Scientist: The target is the yippee-like protein of the spider Trichonephila inaurata madagascariensis, possibly just one domain, and the binder is a 76-residue minibinder.

Target sequence: MEGSTSSGSPDNVNTLLMCSVCKTIVVSNSIVGSTETEYLVDKVTNVEFDDEINEHGNIYIFCPECWVLIGHCDVNHENKRFYKNLLIKAFVNGIQNQKPEHSSTS

Starting binder: QLPYNFSKEPATEENKRRLRRLLRKMGPEEAASVMIRALAKYGVPAKDFADAQALVVDNAELMDLVLAEMERELAQ

Computed backbone of the complex, before any changes:
Amino acid sequence: MEGSTSSGSPDNVNTLLMCSVCKTIVVSNSIVGSTETEYLVDKVTNVEFDDEINEHGNIYIFCPECWVLIGHCDVNHENKRFYKNLLIKAFVNGIQNQKPEHSSTS
Amino acid sequence: QLPYNFSKEPATEENKRRLRRLLRKMGPEEAASVMIRALAKYGVPAKDFADAQALVVDNAELMDLVLAEMERELAQ
């Protein structure tokens, strides 16, 4: 058995999530999974948790700089989930990604 | 990219708090739909929820218009 730790970067290593509006870093090295629409996150760097429970019994999470909605979690601030379309994902190791098309020469 | 040229004052903290309350009632999917439609009434295209939020936090007048539309939707 190969222990094939398919070594694409593990979701919680060398990865940043930034608010797509103001680029503030909100998650560092803590993505533990994802769905089609959300990143699942263990720890956050810098966010604002709402004071009141939403209609679904959860707590919304907001960017601390620009106050836009970026995710939600349980009332204990556990099980944090961030909306993929509201964040920018970046890798801090630099050059190992191979997505040539993000920047068509502008 | 805004089609009209109001002063580009960012949204107030009071109105950001109002947006937060409306988001608690609507959720992100309905809020995105309403915000995008409200902005379109003024010729301000938003591609998605992130874009709509960016537009309203950067412009207090757009925020006011969007908040009013969200309140109308919740009243139905």

What is the site like?

Colleague: Target strands supply the aromatic Y60, F62 and Y83. Loops add hydrophobic V21, W67, V68, L69 and L86, and an acidic stretch including E48, D50, E52 and E55. Nothing here is measured: every structure is computed, and each effect is judged from the predicted interface.

Scientist: Each round mutates the parent sequence, the best binder so far. What does R20->Y/Q53->R do?

Colleague: The predicted effect is strongly negative. In the parent, binder R20 in helix 1 lies against target F62 and W67, while Q53 in helix 3 meets V68 and hydrogen-bonds to the L69 backbone. The variant cannot be placed reliably, and either mutation could be responsible.

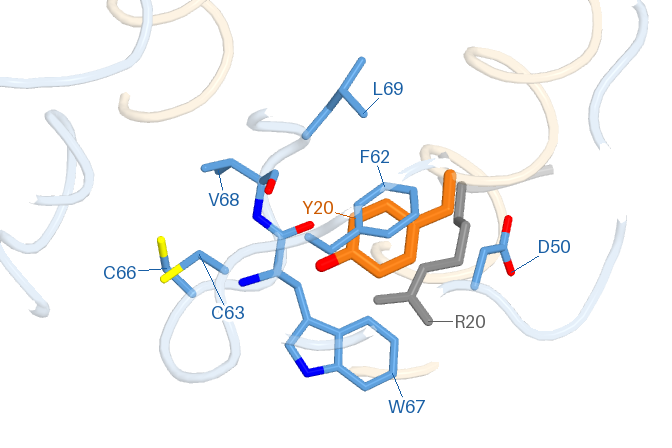
R20->Y overlaid on the parent's pose near target F62 and W67, with the old side chain gray, the new one orange and target residues blue. Only one of the repeated predictions is pictured each time, with dashes for its possible hydrogen bonds; a bond that most other predictions lack is treated as absent in the text.

Scientist: And R17->E/G27->A?

Colleague: The pair is predicted to be tolerated, without improvement, so the parent stays. Binder position 17 in helix 1 loses its faint contact with target W67. Loop position 27 shifts from grazing Y60 to grazing E55 and H56, and binder M26 gains a backbone hydrogen bond to Y60. Both mutated positions seem peripheral.

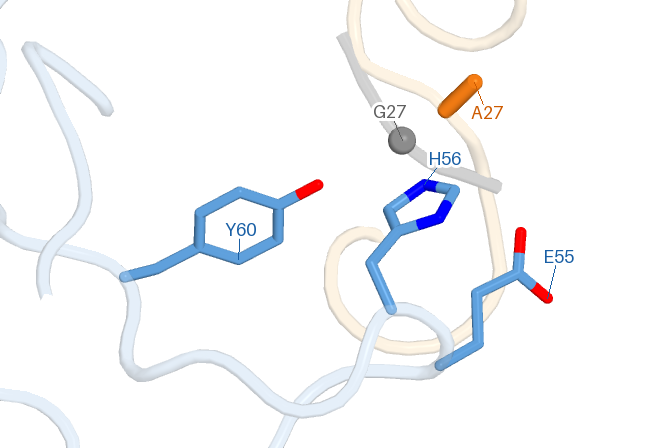
G27->A beside target E55, H56 and Y60.

Scientist: What about F49->L/A54->L, both in helix 3?

Colleague: That is a large predicted loss. Binder F49 normally rests on target L69 and L86, and A54 on V21. No dependable pose remains. Leucine keeps both positions hydrophobic, so size and shape probably matter too.

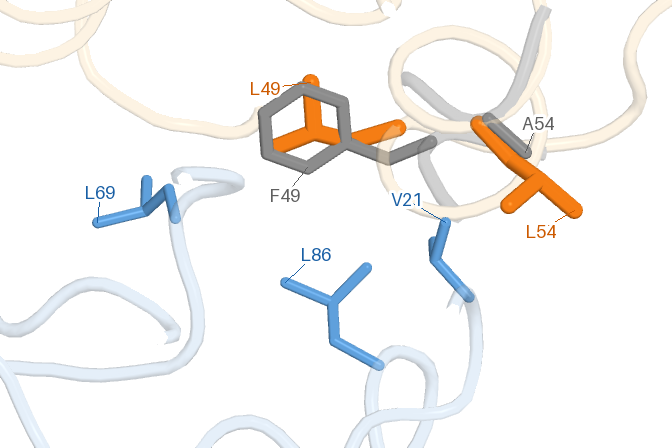
F49->L/A54->L superimposed on the parent's pose, with target V21, L69 and L86.

Scientist: How does R17->K/R24->M fare?

Colleague: The calculation strongly disfavors it, and the binding mode becomes uncertain. R17 only brushes target W67, but binder R24 in helix 1 forms salt bridges with D50 and E52, contacts N54 and shares a backbone hydrogen bond with E55. Uncharged methionine cannot make salt bridges, so it is the likelier culprit.

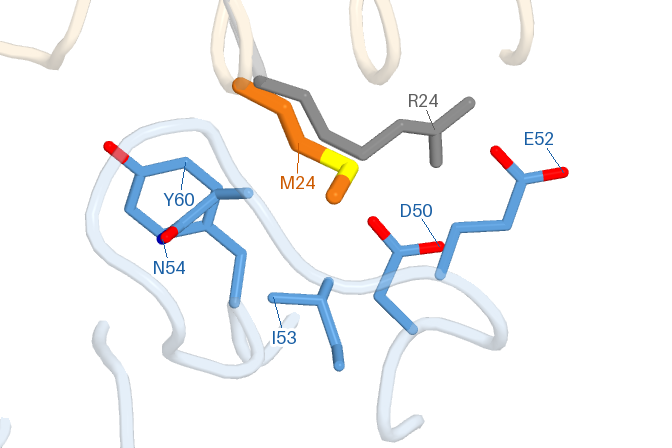
R24->M laid over the parent's pose near target D50, E52 and N54.

Scientist: Next, R24->E/F49->L?

Colleague: It is predicted to be very damaging, leaving no trustworthy complex. Glutamate would face the like charges of target D50 and E52, while leucine offers L69 and L86 less surface than phenylalanine. Both could contribute.

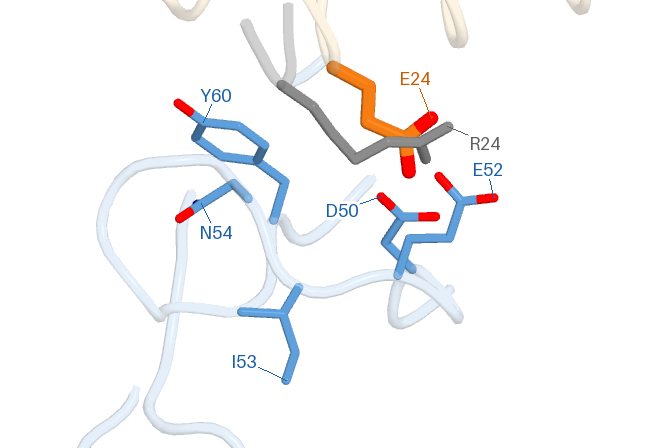
R24->E with target D50, E52 and N54.

Scientist: What follows from P28->K/F49->I?

Colleague: A large predicted loss, with the binder's position unresolved. Its P28, in helix 2, sits against target Y60 and Y83. Lysine would bring charge to that aromatic patch, and branched isoleucine may fit L69 and L86 poorly.

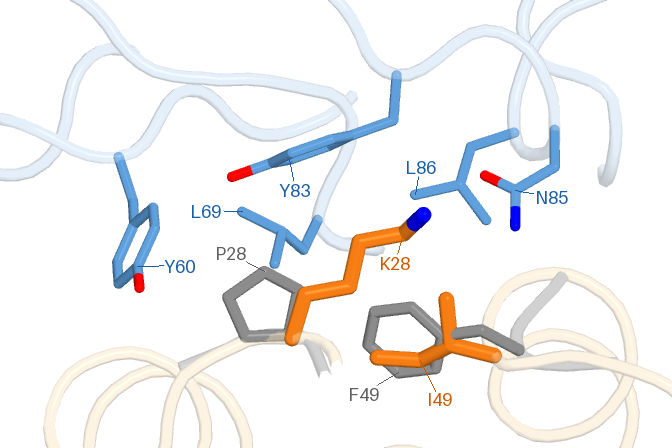
P28->K/F49->I overlaid on the parent's pose, with target Y60, Y83, L69 and L86.

Scientist: And E13->Q/D58->N?

Colleague: The predicted effect is positive, and this becomes the parent sequence. Binder position 13 in helix 1 goes from skimming target W67 to resting against it. Position 58 in helix 3 makes no lasting contact either way. Both mutations remove negative charge, which may suit an acidic target.

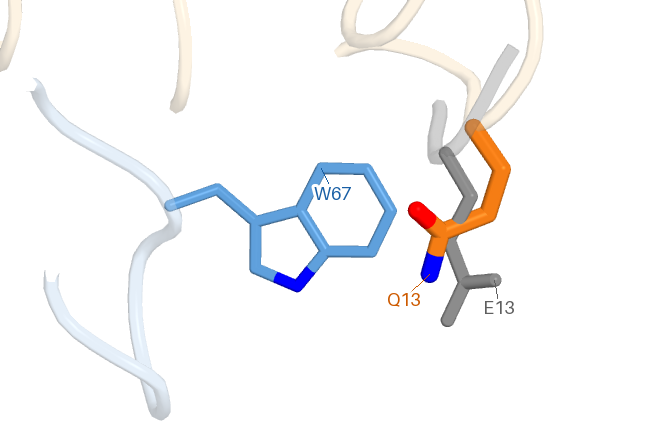
E13->Q beside target W67.

Scientist: What does R20->N/R24->Y do?

Colleague: It is heavily disfavored by the calculation, with no reliable pose. In this parent, binder R20 has a salt bridge to target E48 besides touching F62 and W67. Neither replacement is charged, so the pairing with E48, D50 and E52 cannot survive.

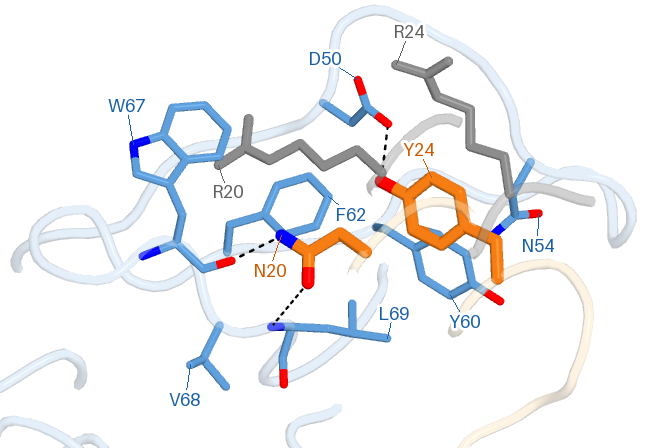
R20->N/R24->Y near target D50, N54, F62 and W67.

Scientist: How about R17->P/K25->G in helix 1?

Colleague: The predicted effect is neutral, so the parent stays, although both residues tend to destabilize helices. P17 loses touch with target W67, and G25 grazes E55 as lysine did. Binder R24 loses its backbone bond to E55, perhaps offset as K16 gains a salt bridge to E48, R20 reaches D50 and M63 reaches W67.

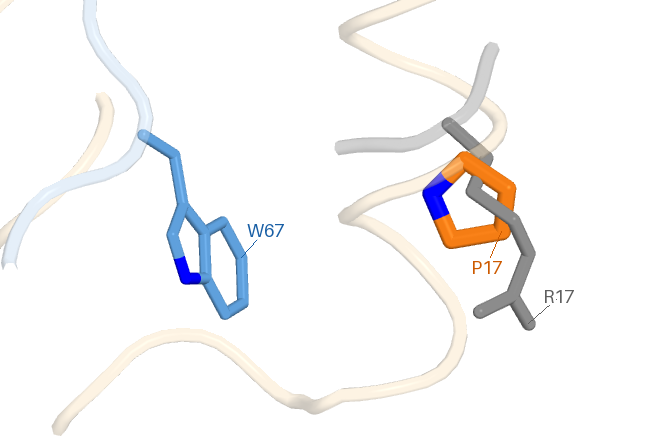
R17->P near target W67.

Scientist: Then Q13->R/D51->E?

Colleague: That is predicted to be advantageous, and both mutations carry forward. The contacts don't explain it: binder R13 touches target W67 less than glutamine did, and position 51 in helix 3 has no steady contact before or after. Extra positive charge may help at a distance.

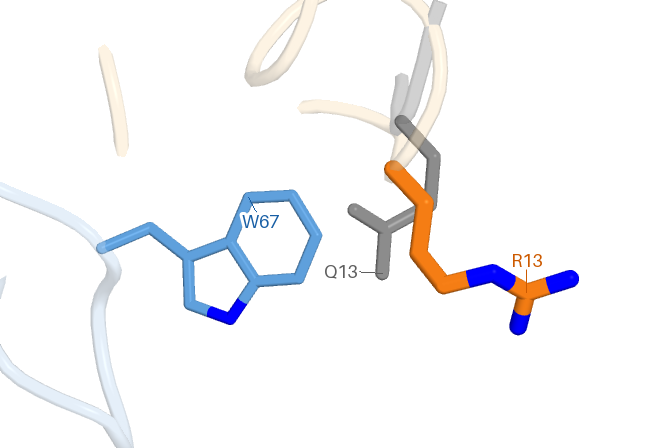
Q13->R beside target W67.

Scientist: What about K16->R/A54->V?

Colleague: The predicted effect is sharply negative. In binder helix 1, R16 keeps lysine's contact with target W67 and adds a hydrogen bond to the E65 backbone. V54 still meets V21, and A50 gains L86. But R20 loses W67, and R24 its backbone bond to E55, suggesting that larger side chains shift the binder.

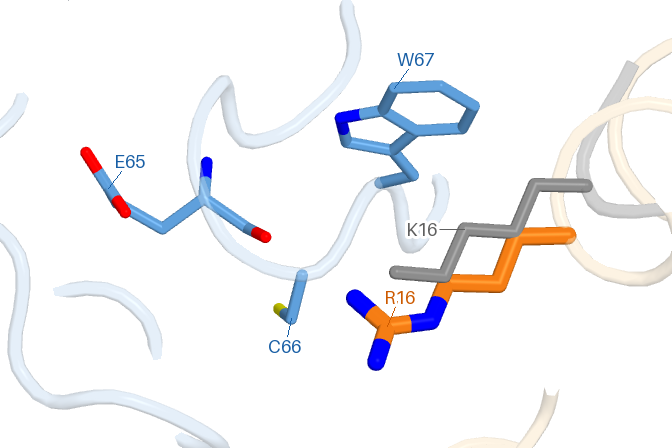
K16->R with target E65, C66 and W67.

Scientist: And R20->Y/F49->K?

Colleague: The calculation strongly disfavors it and finds no convincing arrangement. Tyrosine cannot keep the salt bridge to target E48, and lysine would put charge against hydrophobic L69 and L86.

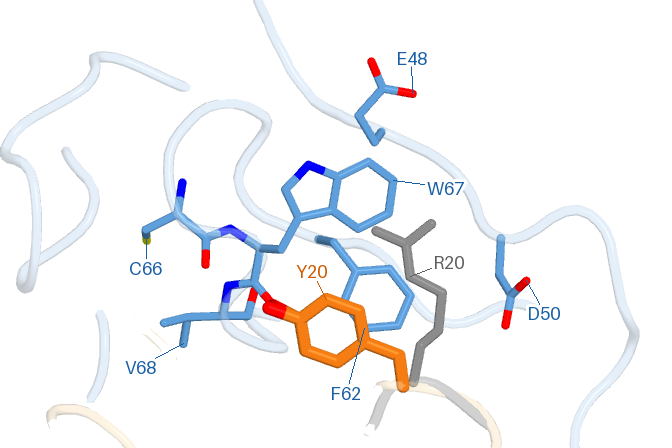
R20->Y near target E48, F62 and W67.

Scientist: How does L23->F/F49->A come out?

Colleague: As a large predicted loss, without a dependable pose. Binder L23 in helix 1 lightly touches target Y60, F62 and L69. Alanine at 49 removes the ring covering L69 and L86, and extra bulk at 23 evidently does not compensate.

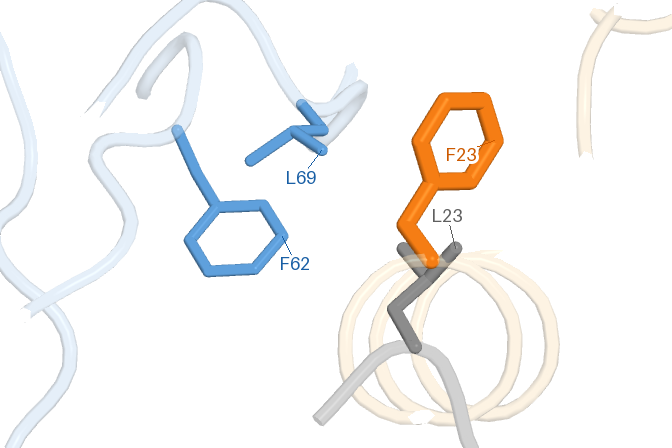
L23->F beside target F62 and L69.

Scientist: What happens with R24->N/A54->V?

Colleague: It is predicted to be severely damaging, and the placement becomes uncertain. Asparagine lacks the reach and charge to pair with target D50 and E52, while valine may crowd V21.

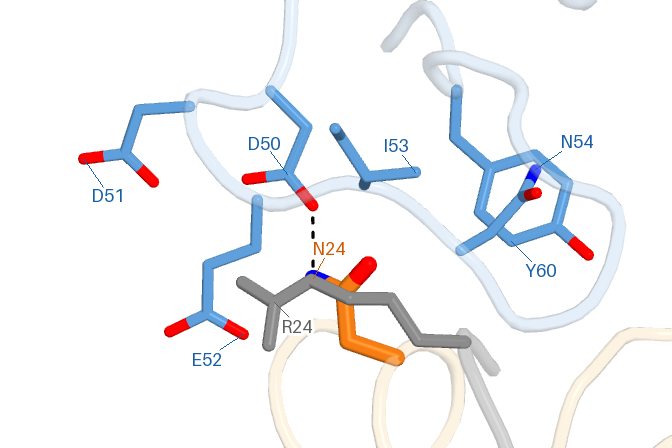
R24->N with target D50, E52 and N54.

Scientist: And A54->F/V57->R, in helix 3?

Colleague: The predicted effect is strongly negative. Binder F54 still meets target V21, while position 57 trades its hydrophobic contact with V68 for contact and a hydrogen bond with the backbone of C66. L23 gains F62, but R20 loses W67 and R24 loses close contact with D50. Bulk here may displace helix 1.

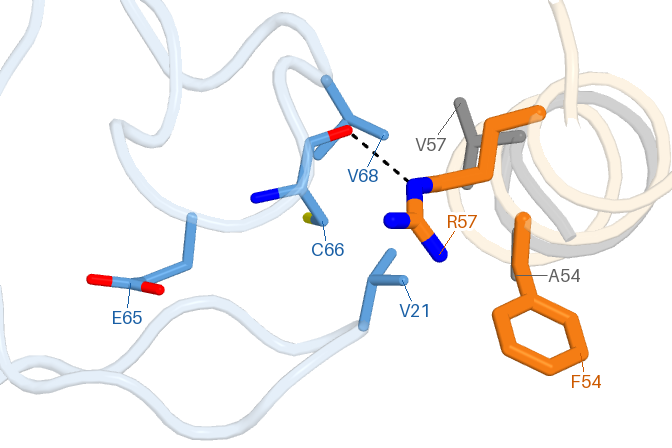
A54->F/V57->R near target V21, C66 and V68.

Scientist: What about R17->V/A54->V?

Colleague: A large predicted loss. Binder V17 settles against target W67, V54 keeps V21, R24 gains I53 and A50 gains L86. However, R24 loses close contact with D50, and F49 with L86. Position 17 has tolerated other changes, whereas every variant enlarging A54 has fared badly, so I suspect V54.

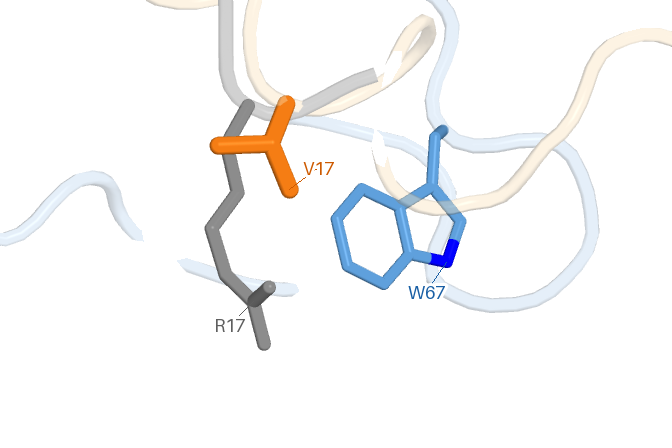
R17->V beside target W67.

Scientist: Next, M26->L/A40->R?

Colleague: The pair is disfavored by the calculation. Binder position 26 in helix 1 loses a faint contact with target E55, position 40 in helix 2 has no steady contact either way, and A50 gains L86. That explains little, but added positive charge is evidently no guarantee.

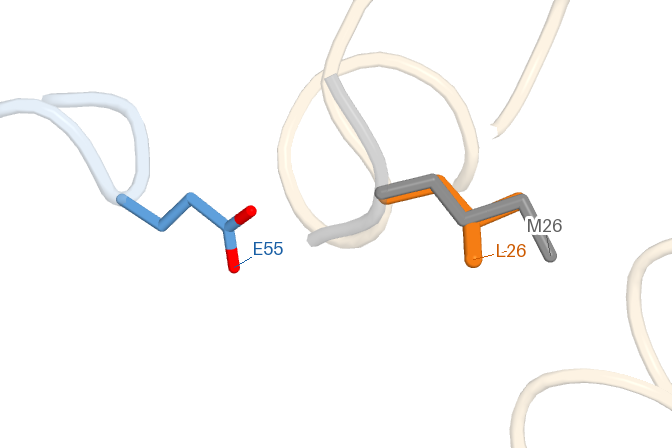
M26->L near target E55.

Scientist: How does L19->Y/P28->V do?

Colleague: It is a predicted gain and becomes the parent sequence. Binder Y19 in helix 1 brushes target W67 and L69, where leucine had no steady contact. V28 keeps proline's contact with Y60 and adds L69. L23 now nestles against Y60, F62 and L69, though R20 loses W67. Fuller hydrophobic coverage is a plausible reason, with neither mutation isolated.

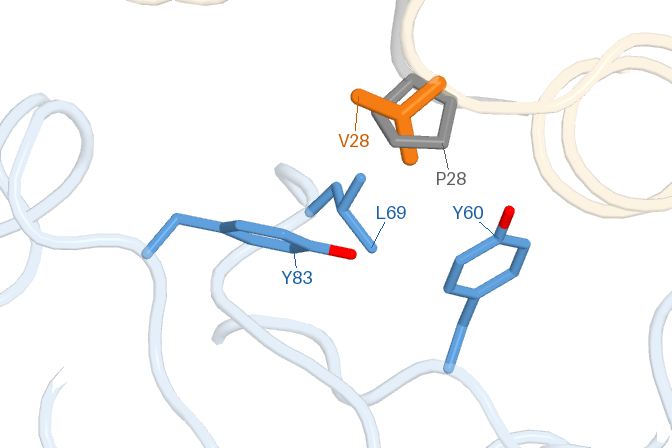
P28->V with target Y60, L69 and Y83.

Scientist: And L23->Q/V57->Y?

Colleague: The predicted effect is strongly negative, with no reliable complex. Glutamine would put a polar group against target Y60, F62 and L69, and tyrosine may be too large where valine met V68.

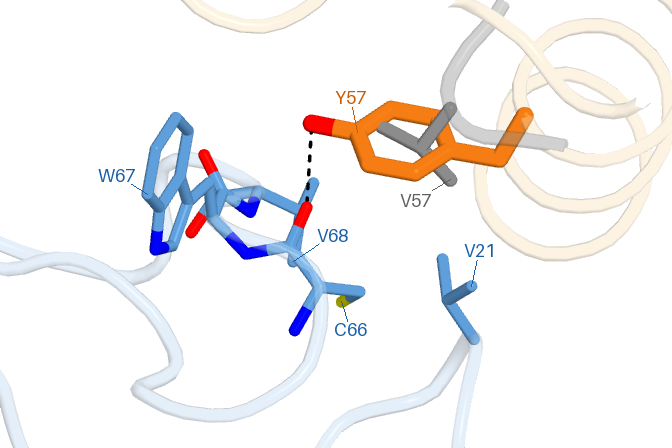
V57->Y near target V21, W67 and V68.

Scientist: Which design is best overall?

Colleague: The one carrying E13->R/L19->Y/P28->V/D51->E/D58->N. The calculation favors it far above the start and is confident in its interface.

Final binder: QLPYNFSKEPATRENKRRYRRLLRKMGVEEAASVMIRALAKYGVPAKDFAEAQALVVNNAELMDLVLAEMERELAQ

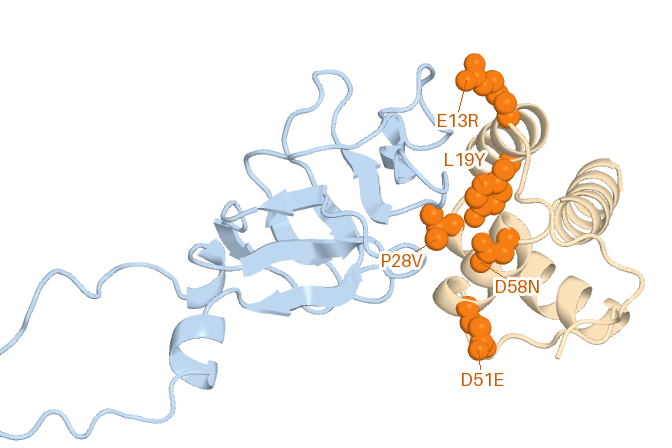
The final complex, with the target pale blue, the binder pale orange and side chains differing from the start as orange spheres.

Scientist: So what does this target want from a binder?

Colleague: The predictions favor long, positive side chains facing its acidic loop: binder K16 and R20 pair with target E48, and R24 with D50 and E52. K16 and the loop residue A11 also flank target W67.

Next to that, they favor well-fitted hydrophobic residues: binder L23 against target Y60, F62 and L69, V28 against Y60 and L69, and aromatic F49 over L69 and L86. Helix 3 also supplies Q53 to hydrogen-bond with the L69 backbone, small A54 against V21 and compact V57 against V68.

Because mutations came in pairs, individual roles remain inferences. Still, the predictions argue against replacing R20, R24 or F49, enlarging A54 or V57, and putting polar or charged groups on the hydrophobic patch. They favor keeping those anchors and refining the residues around them.